Substitutions in a minibinder against the flagellar secretion chaperone FliS

Target, FliS from Castellaniella: MTYAPRSRTARATGSYANIGLETEVMGASPERLISLLFRGAQTALAQARHHLRNGNVAERGKALSKAIDIVESGLKASVDTERGGEVARHLIAAYELIIRDLMQANLHQDEAKLDSAEALLNNLAEAWQIAADPQFGLSATAP

Starting binder, 77 residues: NIENIPPENEEEEQAEELEEMAEEVADALRKYGFAGARSVVPSKLSEKQRKRILKLLRELEEELRENGWSFPGVDEQ

Here is the predicted structure of the unmutated complex.
């Protein structure tokens, strides 16, 4: 049907959220973008664990695939290998390990692999926050 | 572990070595501070890369909003 007014209302709500997120992503420092990507991957893994525990196999797979995409296409793709030297090479290897563990968790419903990947991701995210973006998270929860 | 093809020590040894590398990276990031962390990130990200990031996060944002993430700083429980 040609009349779809809910699209306008949904767009207005989505527009406010998209404008806020789009404005931040298009204007944020590179360090803040990496922080957002870590947060996104962590969120996707939390959803995957929720679905794993509730037996929602399809939704777990979707959440794991989203986390893998964020780590590979966002985090790993953003590493500056020319300037970062040894630290950059090791960071890429860490991302690749996370990706491999998540793929195994997805294929084999392996919660231990999910745990390993999440722990490694969390360790990197915490180190990143301390080293590069200490205001991240504080601004989100405390003034 | 509960794998269809239980890995020999080789796969676990490789995973342990990579995990140890990742710990070294995390430690290096903490030790290098802001200057060291900036060396692993490009000084600029192109508009194309930013749009890719937006696409990744936008899909996740819908789930976050349904779970209440859109109200950060409101810590009423």
């Amino acid at each position: 049907m040609t009349y779809a007014p809910r699209s306008r209302t949904a767009r207005a709500t989505g527009s406010y959220a998209n404008i806020g997120l789009e404005t931040e992503v298009m204007g944020a420092s590179p360090e803040r973008l990496i922080s957002l990507l870590f947060r996104g991957a962590q969120t996707a893994l939390a959803q995957a664990r929720h679905h794993l525990r509730n037996g929602n196999v399809a939704e777990r797979g979707k959440a794991l695939s989203k986390a893998i995409d964020i780590v590979e296409s966002g985090l790993k793709a953003s590493v500056d290998t020319e300037r970062g030297g040894e630290v950059a090479r090791h960071l890429i290897a860490a991302y690749e390990l996370i990706i491999r563990d998540l793929m195994q968790a997805n294929l084999h419903q392996d919660e231990a692999k999910l745990d390993s990947a999440e722990a490694l991701l969390n360790n990197l995210a915490e180190a990143w926050q301390i080293a590069a973006d200490p205001q991240f998270g504080l601004s989100a929860t405390a003034p | 572990n509960i794998e269809n093809i239980p890995p020999e020590n080789e796969e676990e040894e490789q995973a342990e070595e990579l995990e140890e590398m990742a710990e070294e990276v995390a430690d290096a990031l903490r030790k290098y501070g802001f200057a060291g962390a900036r060396s692993v990130v490009p000084s600029k990200l192109s508009e194309k890369q930013r749009k890719r990031i937006l696409k990744l996060l936008r899909e996740l944002e819908e789930e976050l909003r349904e779970n209440g993430w859109s109200f950060p700083g409101v810590d009423e429980q």

The site was largely helical. Binder helix 1 lay along target H90, A94, L97, N123 and A127. Helix 2 and the following loop met target P30, I34, W128 and A131, while helix 3 ran across target L21, V25, L37, K66 and I70. Nothing was assayed: all structures and effects on binding were model predictions. Each mutant was made from the baseline, the best design at that point, and compared with it. Residues not marked as the target's belong to the binder.

1. R50F with L64K left the binder's predicted hold on the target about as it was. R50, in helix 3, had hydrogen-bonded to the backbone of target V25 and A28. Phenylalanine gave up those bonds but lay against target V25, M26 and L33, so nonpolar contact may have compensated. Further along the helix, K64 lost the leucine's faint contact with target T43. Neither substitution was kept.

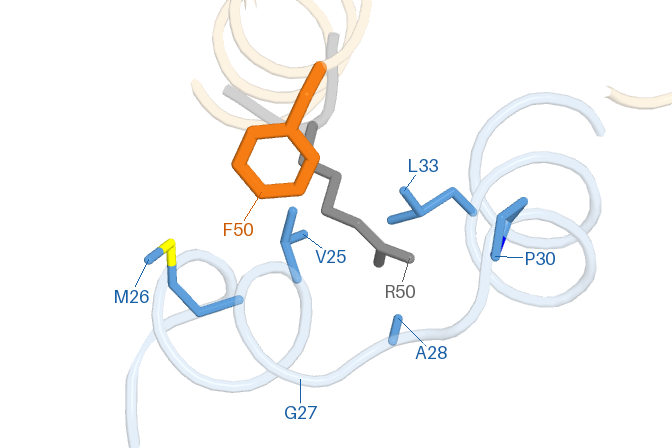
R50F beside target V25, M26, A28 and L33, with the old side chain in gray, the new in orange and target residues in blue. Each close-up shows one of several predicted models, with close polar atoms joined by dashes; only those that persist from model to model count as bonds in the text.

2. E61R improved predicted binding greatly. In helix 3, the glutamate had rested against target L21, whereas arginine reached target A17 and hydrogen-bonded to its backbone. A long side chain able to donate to a carbonyl probably suited this spot. Elsewhere, R30 gained a salt bridge to target E126, and Q49 gained hydrogen bonds to target S73 and S78. This mutant became the baseline.

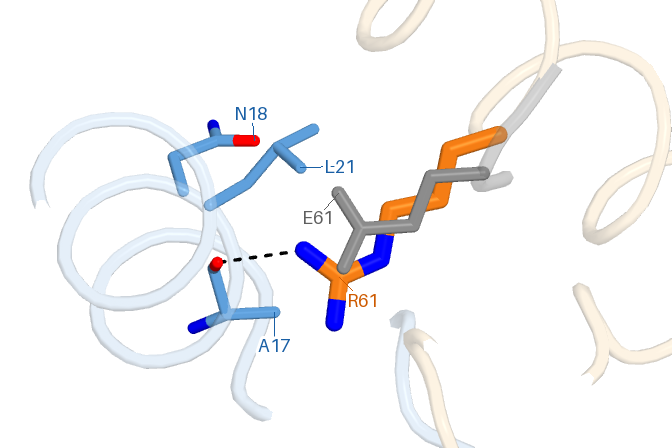
E61R with target A17, N18 and L21.

3. In this binder, R38E with F71T sharply reduced predicted binding. R38 in helix 2 had made a backbone hydrogen bond to target R83, and F71 in the C-terminal loop had covered target R39 and G40. The mutant could not be placed reliably, so its contacts were unknown. An acid near target E31 and the loss of the aromatic ring were both plausible costs. The pair was dropped.

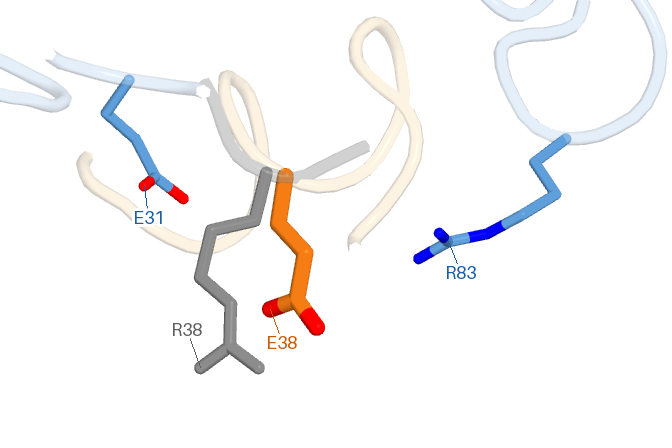
R38E with target E31 and R83.

4. After L60V, the baseline remained by far the better predicted binder. L60 in helix 3 had fitted among target G40, A44, K66 and I70. The shorter, β-branched valine met only target T43, apparently unable to fill that space. W69 and V74 also lost their contacts with target A46 and L21, respectively.

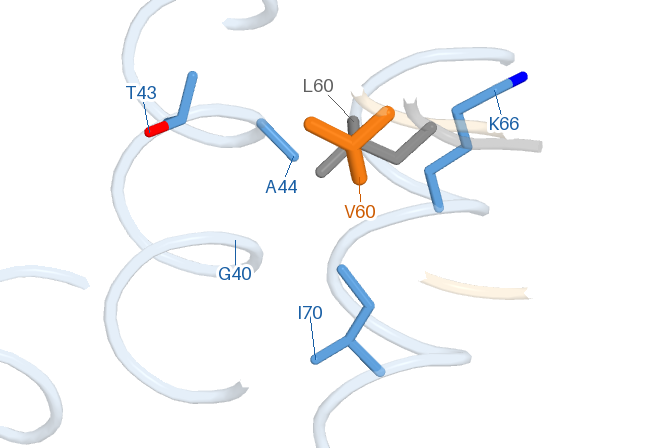
L60V with target G40, T43, A44, K66 and I70.

5. With E24R and F34D, the modelled hold on the target loosened. E24 in helix 1 had only grazed target H90, and arginine found no lasting partner. In helix 2, D34 kept the backbone hydrogen bond to target A131 but lost the ring's packing against target E31 and A132. A carboxylate near target E31 may have been unfavorable, although neither substitution was tested alone. Both were discarded.

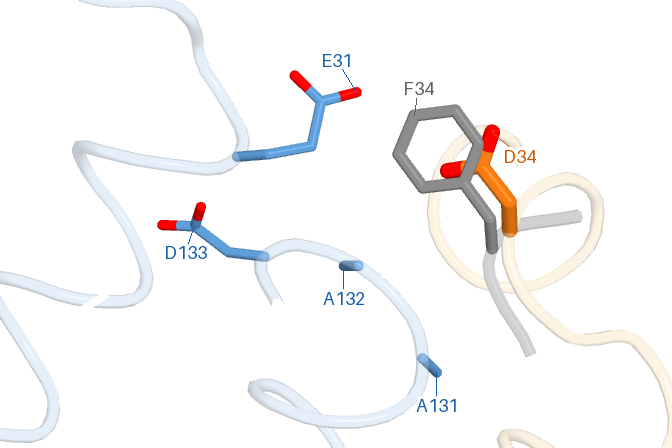
F34D with target E31, A131, A132 and D133.

6. L60Y left the predicted hold much looser than that of the baseline, which was retained. Tyrosine touched target T43, A44 and K66 but lost target G40 and I70. The binder shifted, breaking the salt bridges from R30 to target E126 and from R58 to target E22, along with the bond from R61 to target A17. The ring was probably too bulky for the leucine's place.

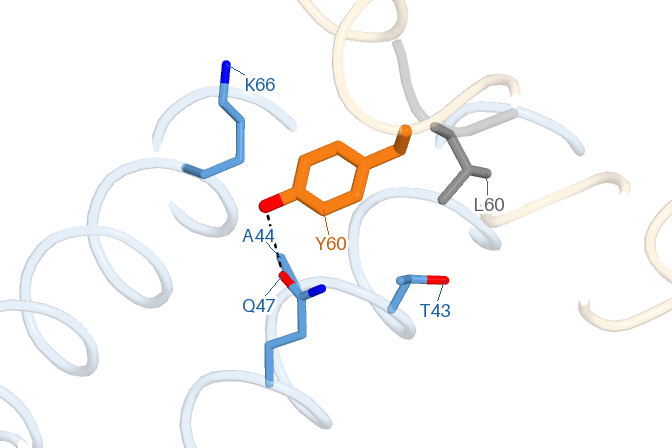
L60Y with target T43, A44, Q47 and K66, the old binder superimposed on the new pose.

7. L60I worsened predicted binding and was not kept. Isoleucine preserved the contacts with target A44, K66 and I70 but not with target G40, and R61 no longer packed against target A17. Because isoleucine and leucine are alike in size and hydrophobicity, the result suggested that shape mattered here.

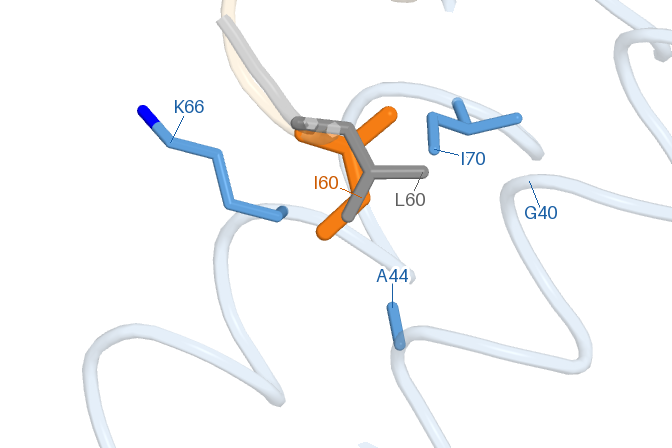
L60I with target G40, A44, K66 and I70.

8. In helix 3, I53M with L54M reduced computed binding. Position 53 exchanged target V25 for target L33 while staying on target L37. Position 54 kept target V25 but lost target L21 and E22, and the bond from Q49 to target S78 also disappeared. Flexible methionines may have fitted this surface less snugly than the branched residues, which were retained.

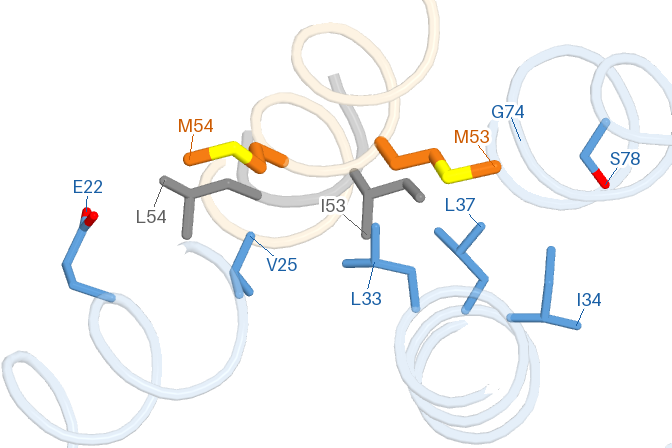
I53M and L54M with target E22, V25, L33 and L37.

9. Against L57A with P72A, the baseline stood as much the better predicted binder. L57 in helix 3 had lightly touched target L21, V25, L36 and L37, of which alanine reached only the first. In the C-terminal loop, A72 lost the proline's contact with target T43 and merely brushed target R39. Poorer filling of the hydrophobic surface or a more flexible loop could have contributed.

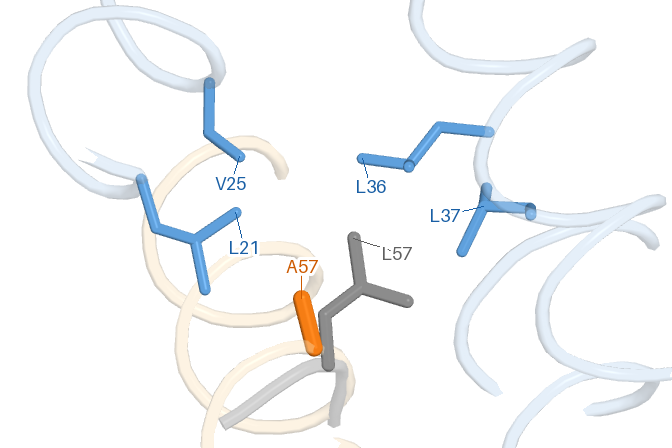
L57A with target L21, V25, L36 and L37.

10. With F34Y, the predicted hold was essentially unchanged, and the baseline stayed. Tyrosine reproduced the packing against target E31 and A132 and the backbone hydrogen bond to target A131. The ring appeared to supply the side-chain contact, with little added by the hydroxyl.

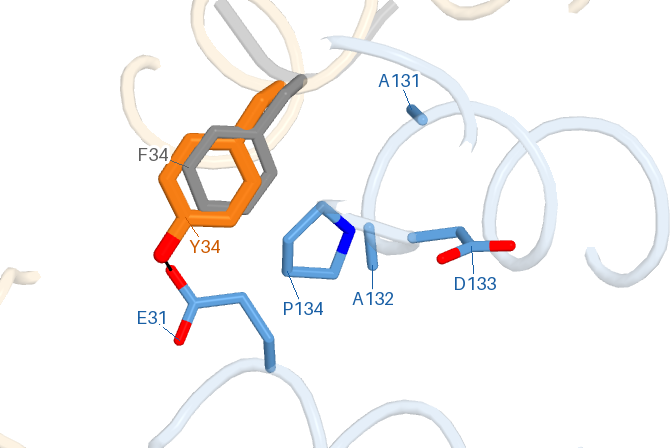
F34Y with target E31, A131 and A132.

11. A26Q with V41Y left the computed hold far looser, and neither was kept. A26 in helix 1 had sat lightly against target N123, L124 and A127, while glutamine made no stable contact. In the loop after helix 2, Y41 stayed on target I34 and W128 but left target P30, E31 and R83, reaching instead to hydrogen-bond with target Y95 and the backbone of target L75. R30 lost its bonds to target N123 and E126, suggesting that the added bulk disturbed the seating of helix 1.

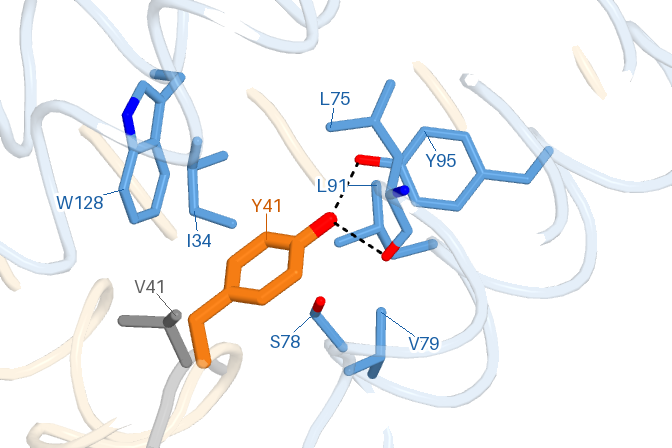
V41Y with target I34, L75, Y95 and W128.

12. G33R with F71L worsened modelled binding and was set aside. G33, just before helix 2, had skimmed target A131. Arginine lay against target I130 and A131, but neighboring F34 lost its backbone bond to the latter and its contact with target E31. L71 met target T43 in place of target R39 and G40. The turn may have needed glycine's flexibility, though the pair did not isolate that effect.

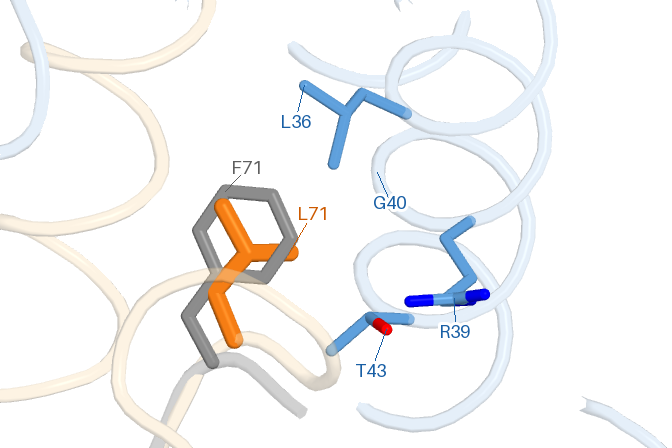
F71L with target L36, R39, G40 and T43.

13. In this binder, E10L with L18A boosted predicted binding. Position 10, in the N-terminal loop, had no persistent target contact before or after. In helix 1, alanine rested on target L97 as leucine had. A37 moved from target A131 to A132, while the R30 salt bridge to target E126 and the V40 contact with target W128 were lost. These contacts did not explain the gain. Both substitutions entered the baseline.

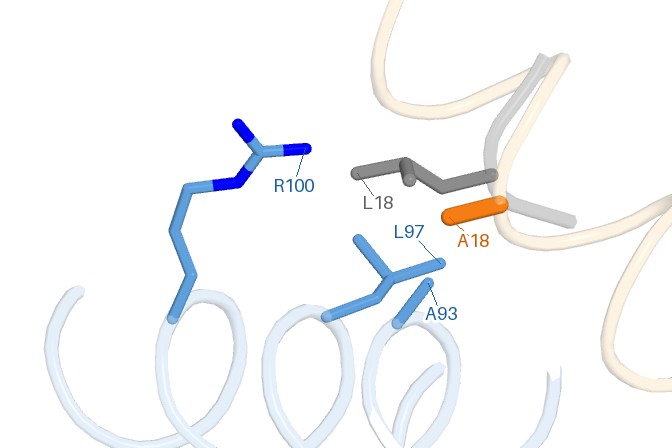
L18A with target A93, L97 and R100.

14. When A26E and E59I were introduced, the baseline remained the far better predicted binder. E26 pressed against target N123 and A127, which alanine had only lightly touched, and R30 lost its hydrogen bond to target N123. In helix 3, I59 replaced a salt bridge to target K66 with simple packing, although E63 took up a bridge to that lysine. Crowding at position 26 and the missing charge at 59 were both possible causes.

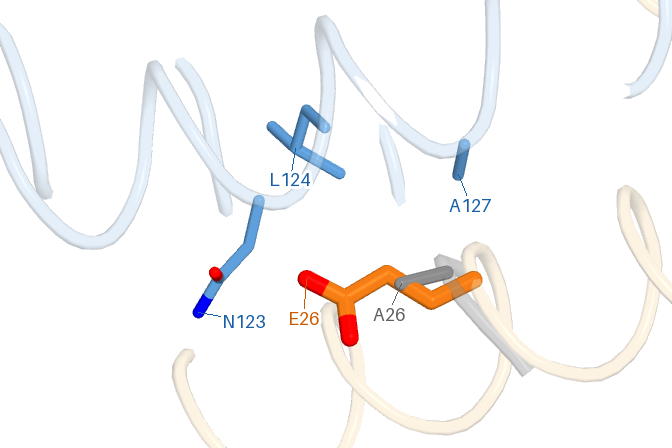
A26E with target N123, L124 and A127.

15. With E11T, the predicted hold tightened greatly. Both glutamate and threonine at this loop position made only marginal contact with target R100. The new interactions lay nearer the N-terminus, where I2 settled on target A93 and E3 formed a salt bridge with target R89. Threonine may therefore have acted indirectly, through the conformation of the loop. This mutant became the baseline.

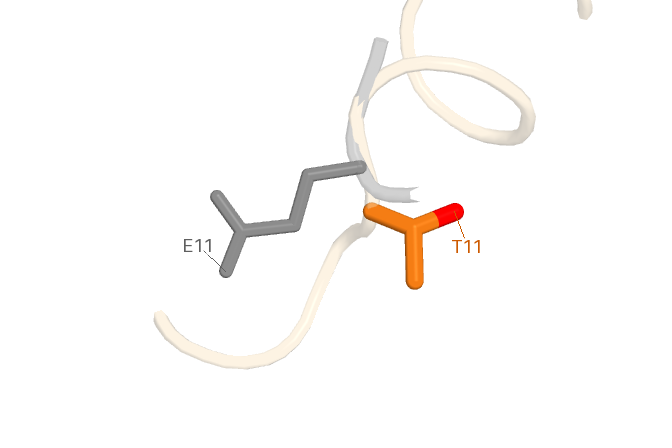
E11T, with no target residue near enough to be drawn.

16. E19A with F71L left the modelled hold about where it was, and the pair was not adopted. In helix 1, E19 had been at the fringe of target L97 and L120, and alanine stayed near the former. L71 again traded target R39 and G40 for target T43. Its tolerance here hinted that G33R had been the liability in mutant 12, although the baselines and partner substitutions differed.

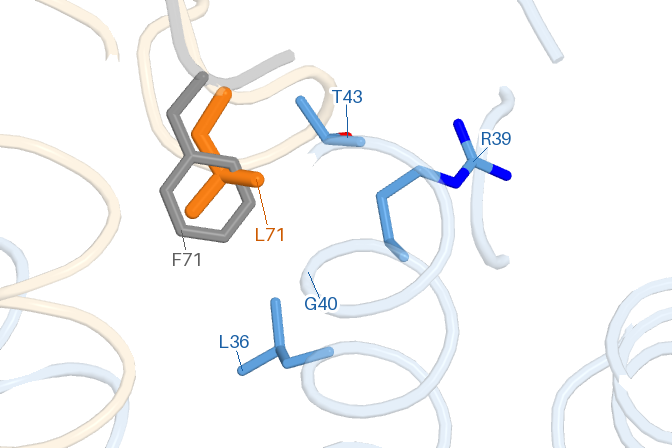
F71L beside target L36, R39, G40 and T43.

17. L29W with V41M had little effect on predicted binding, so the baseline stayed. In helix 1, W29 kept the leucine's contacts with target A127 and W128 and added target F38, L91 and L124. M41 kept target I34 and W128, adding contact with target P30 and a backbone hydrogen bond to target R83. The region seemed to accommodate these larger hydrophobic residues without rewarding the broader contact.

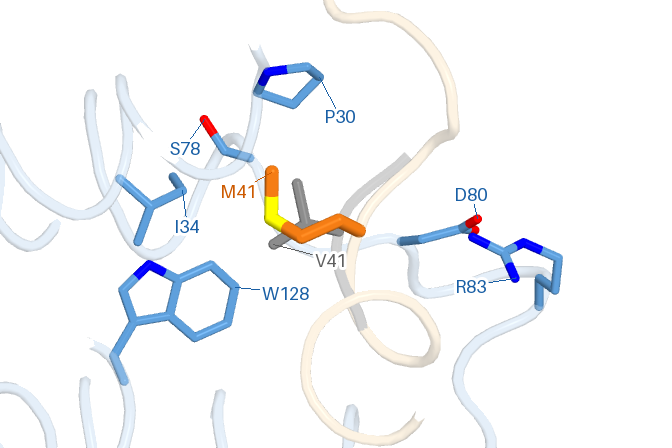
V41M with target P30, I34, R83 and W128.

18. In this binder, L60S reduced predicted binding and was rejected. The small, polar serine lost target A44 and only skirted target G40, K66 and I70, probably leaving the leucine's space underfilled. Q49 also lost its bonds to the backbone of target S73 and G74. The penalty was milder than that of valine on an earlier baseline, so size alone did not seem to order these mutants.

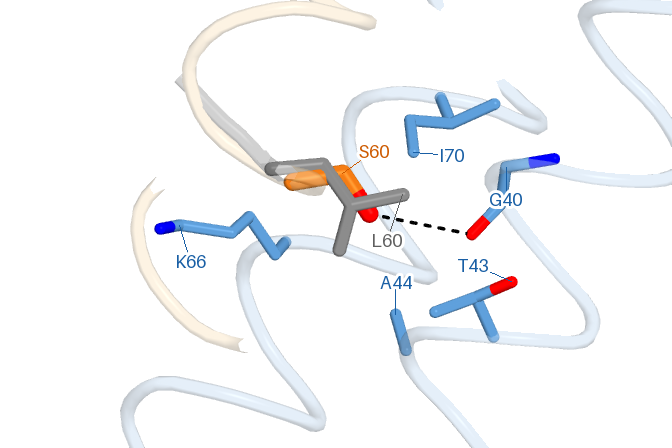
L60S with target G40, A44, K66 and I70.

19. With R50L in place, the baseline was roughly matched as a predicted binder and was retained. Leucine kept target M26 but lost target L33 and the hydrogen bonds to the backbone of target V25 and A28. Together with mutant 1, this suggested that those bonds gave little net benefit, perhaps because arginine had to shed water to form them.

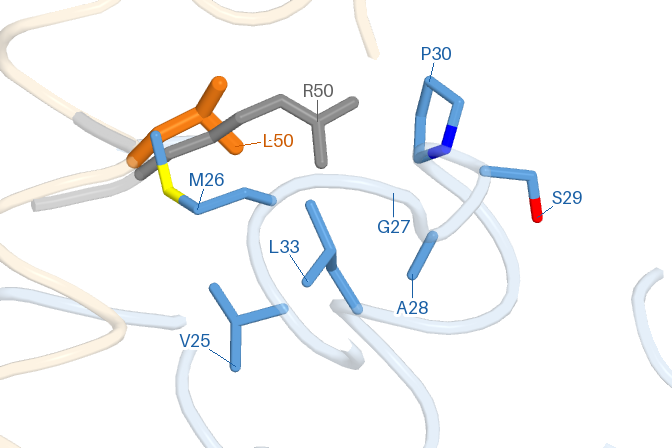
R50L with target V25, M26, A28 and L33.

The best design overall was mutant 15, which carried E10L, E11T, L18A and E61R. It was predicted to bind far better than the starting binder, and its interface was modelled with confidence.

Final binder: NIENIPPENLTEEQAEEAEEMAEEVADALRKYGFAGARSVVPSKLSEKQRKRILKLLRELREELRENGWSFPGVDEQ

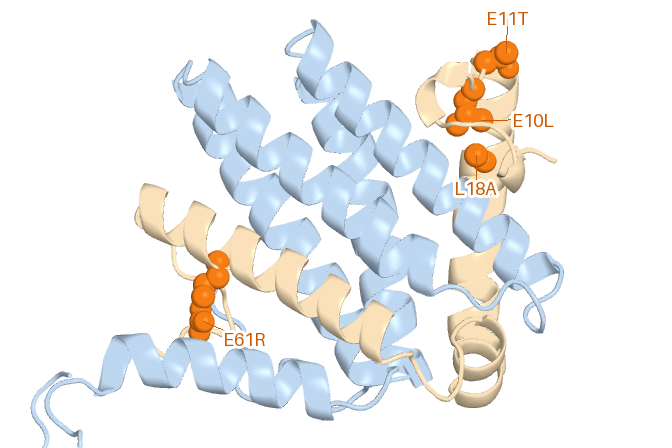
The whole final complex, with the target in pale blue, the binder in pale orange and side chains that differ from the start as orange spheres.

The predictions favored a closely fitted hydrophobic face on helix 3. The clearest preference was for leucine at position 60, among target G40, A44, K66 and I70, where valine, isoleucine, tyrosine and serine all fared worse. Paired substitutions also supported keeping I53, L54 and L57 over target L21, V25 and L37. Arginine was strongly favored over glutamate at 61, within reach of the backbone of target A17, whereas position 50 tolerated hydrophobic replacements.

Elsewhere, the predictions favored threonine at 11, which came with N-terminal contacts to target R89 and A93, and the combination of L10 and A18. On less direct evidence, mostly from pairs, they favored small residues at 26 and 33, an aromatic ring at 34, an acid at 59 facing target K66, and hydrophobic residues at 29, 41 and 71, with valine or methionine at 41. They argued against acids near target E31, added bulk where helix 1 met target N123 and A127, and the assumption that more contact must mean a better design.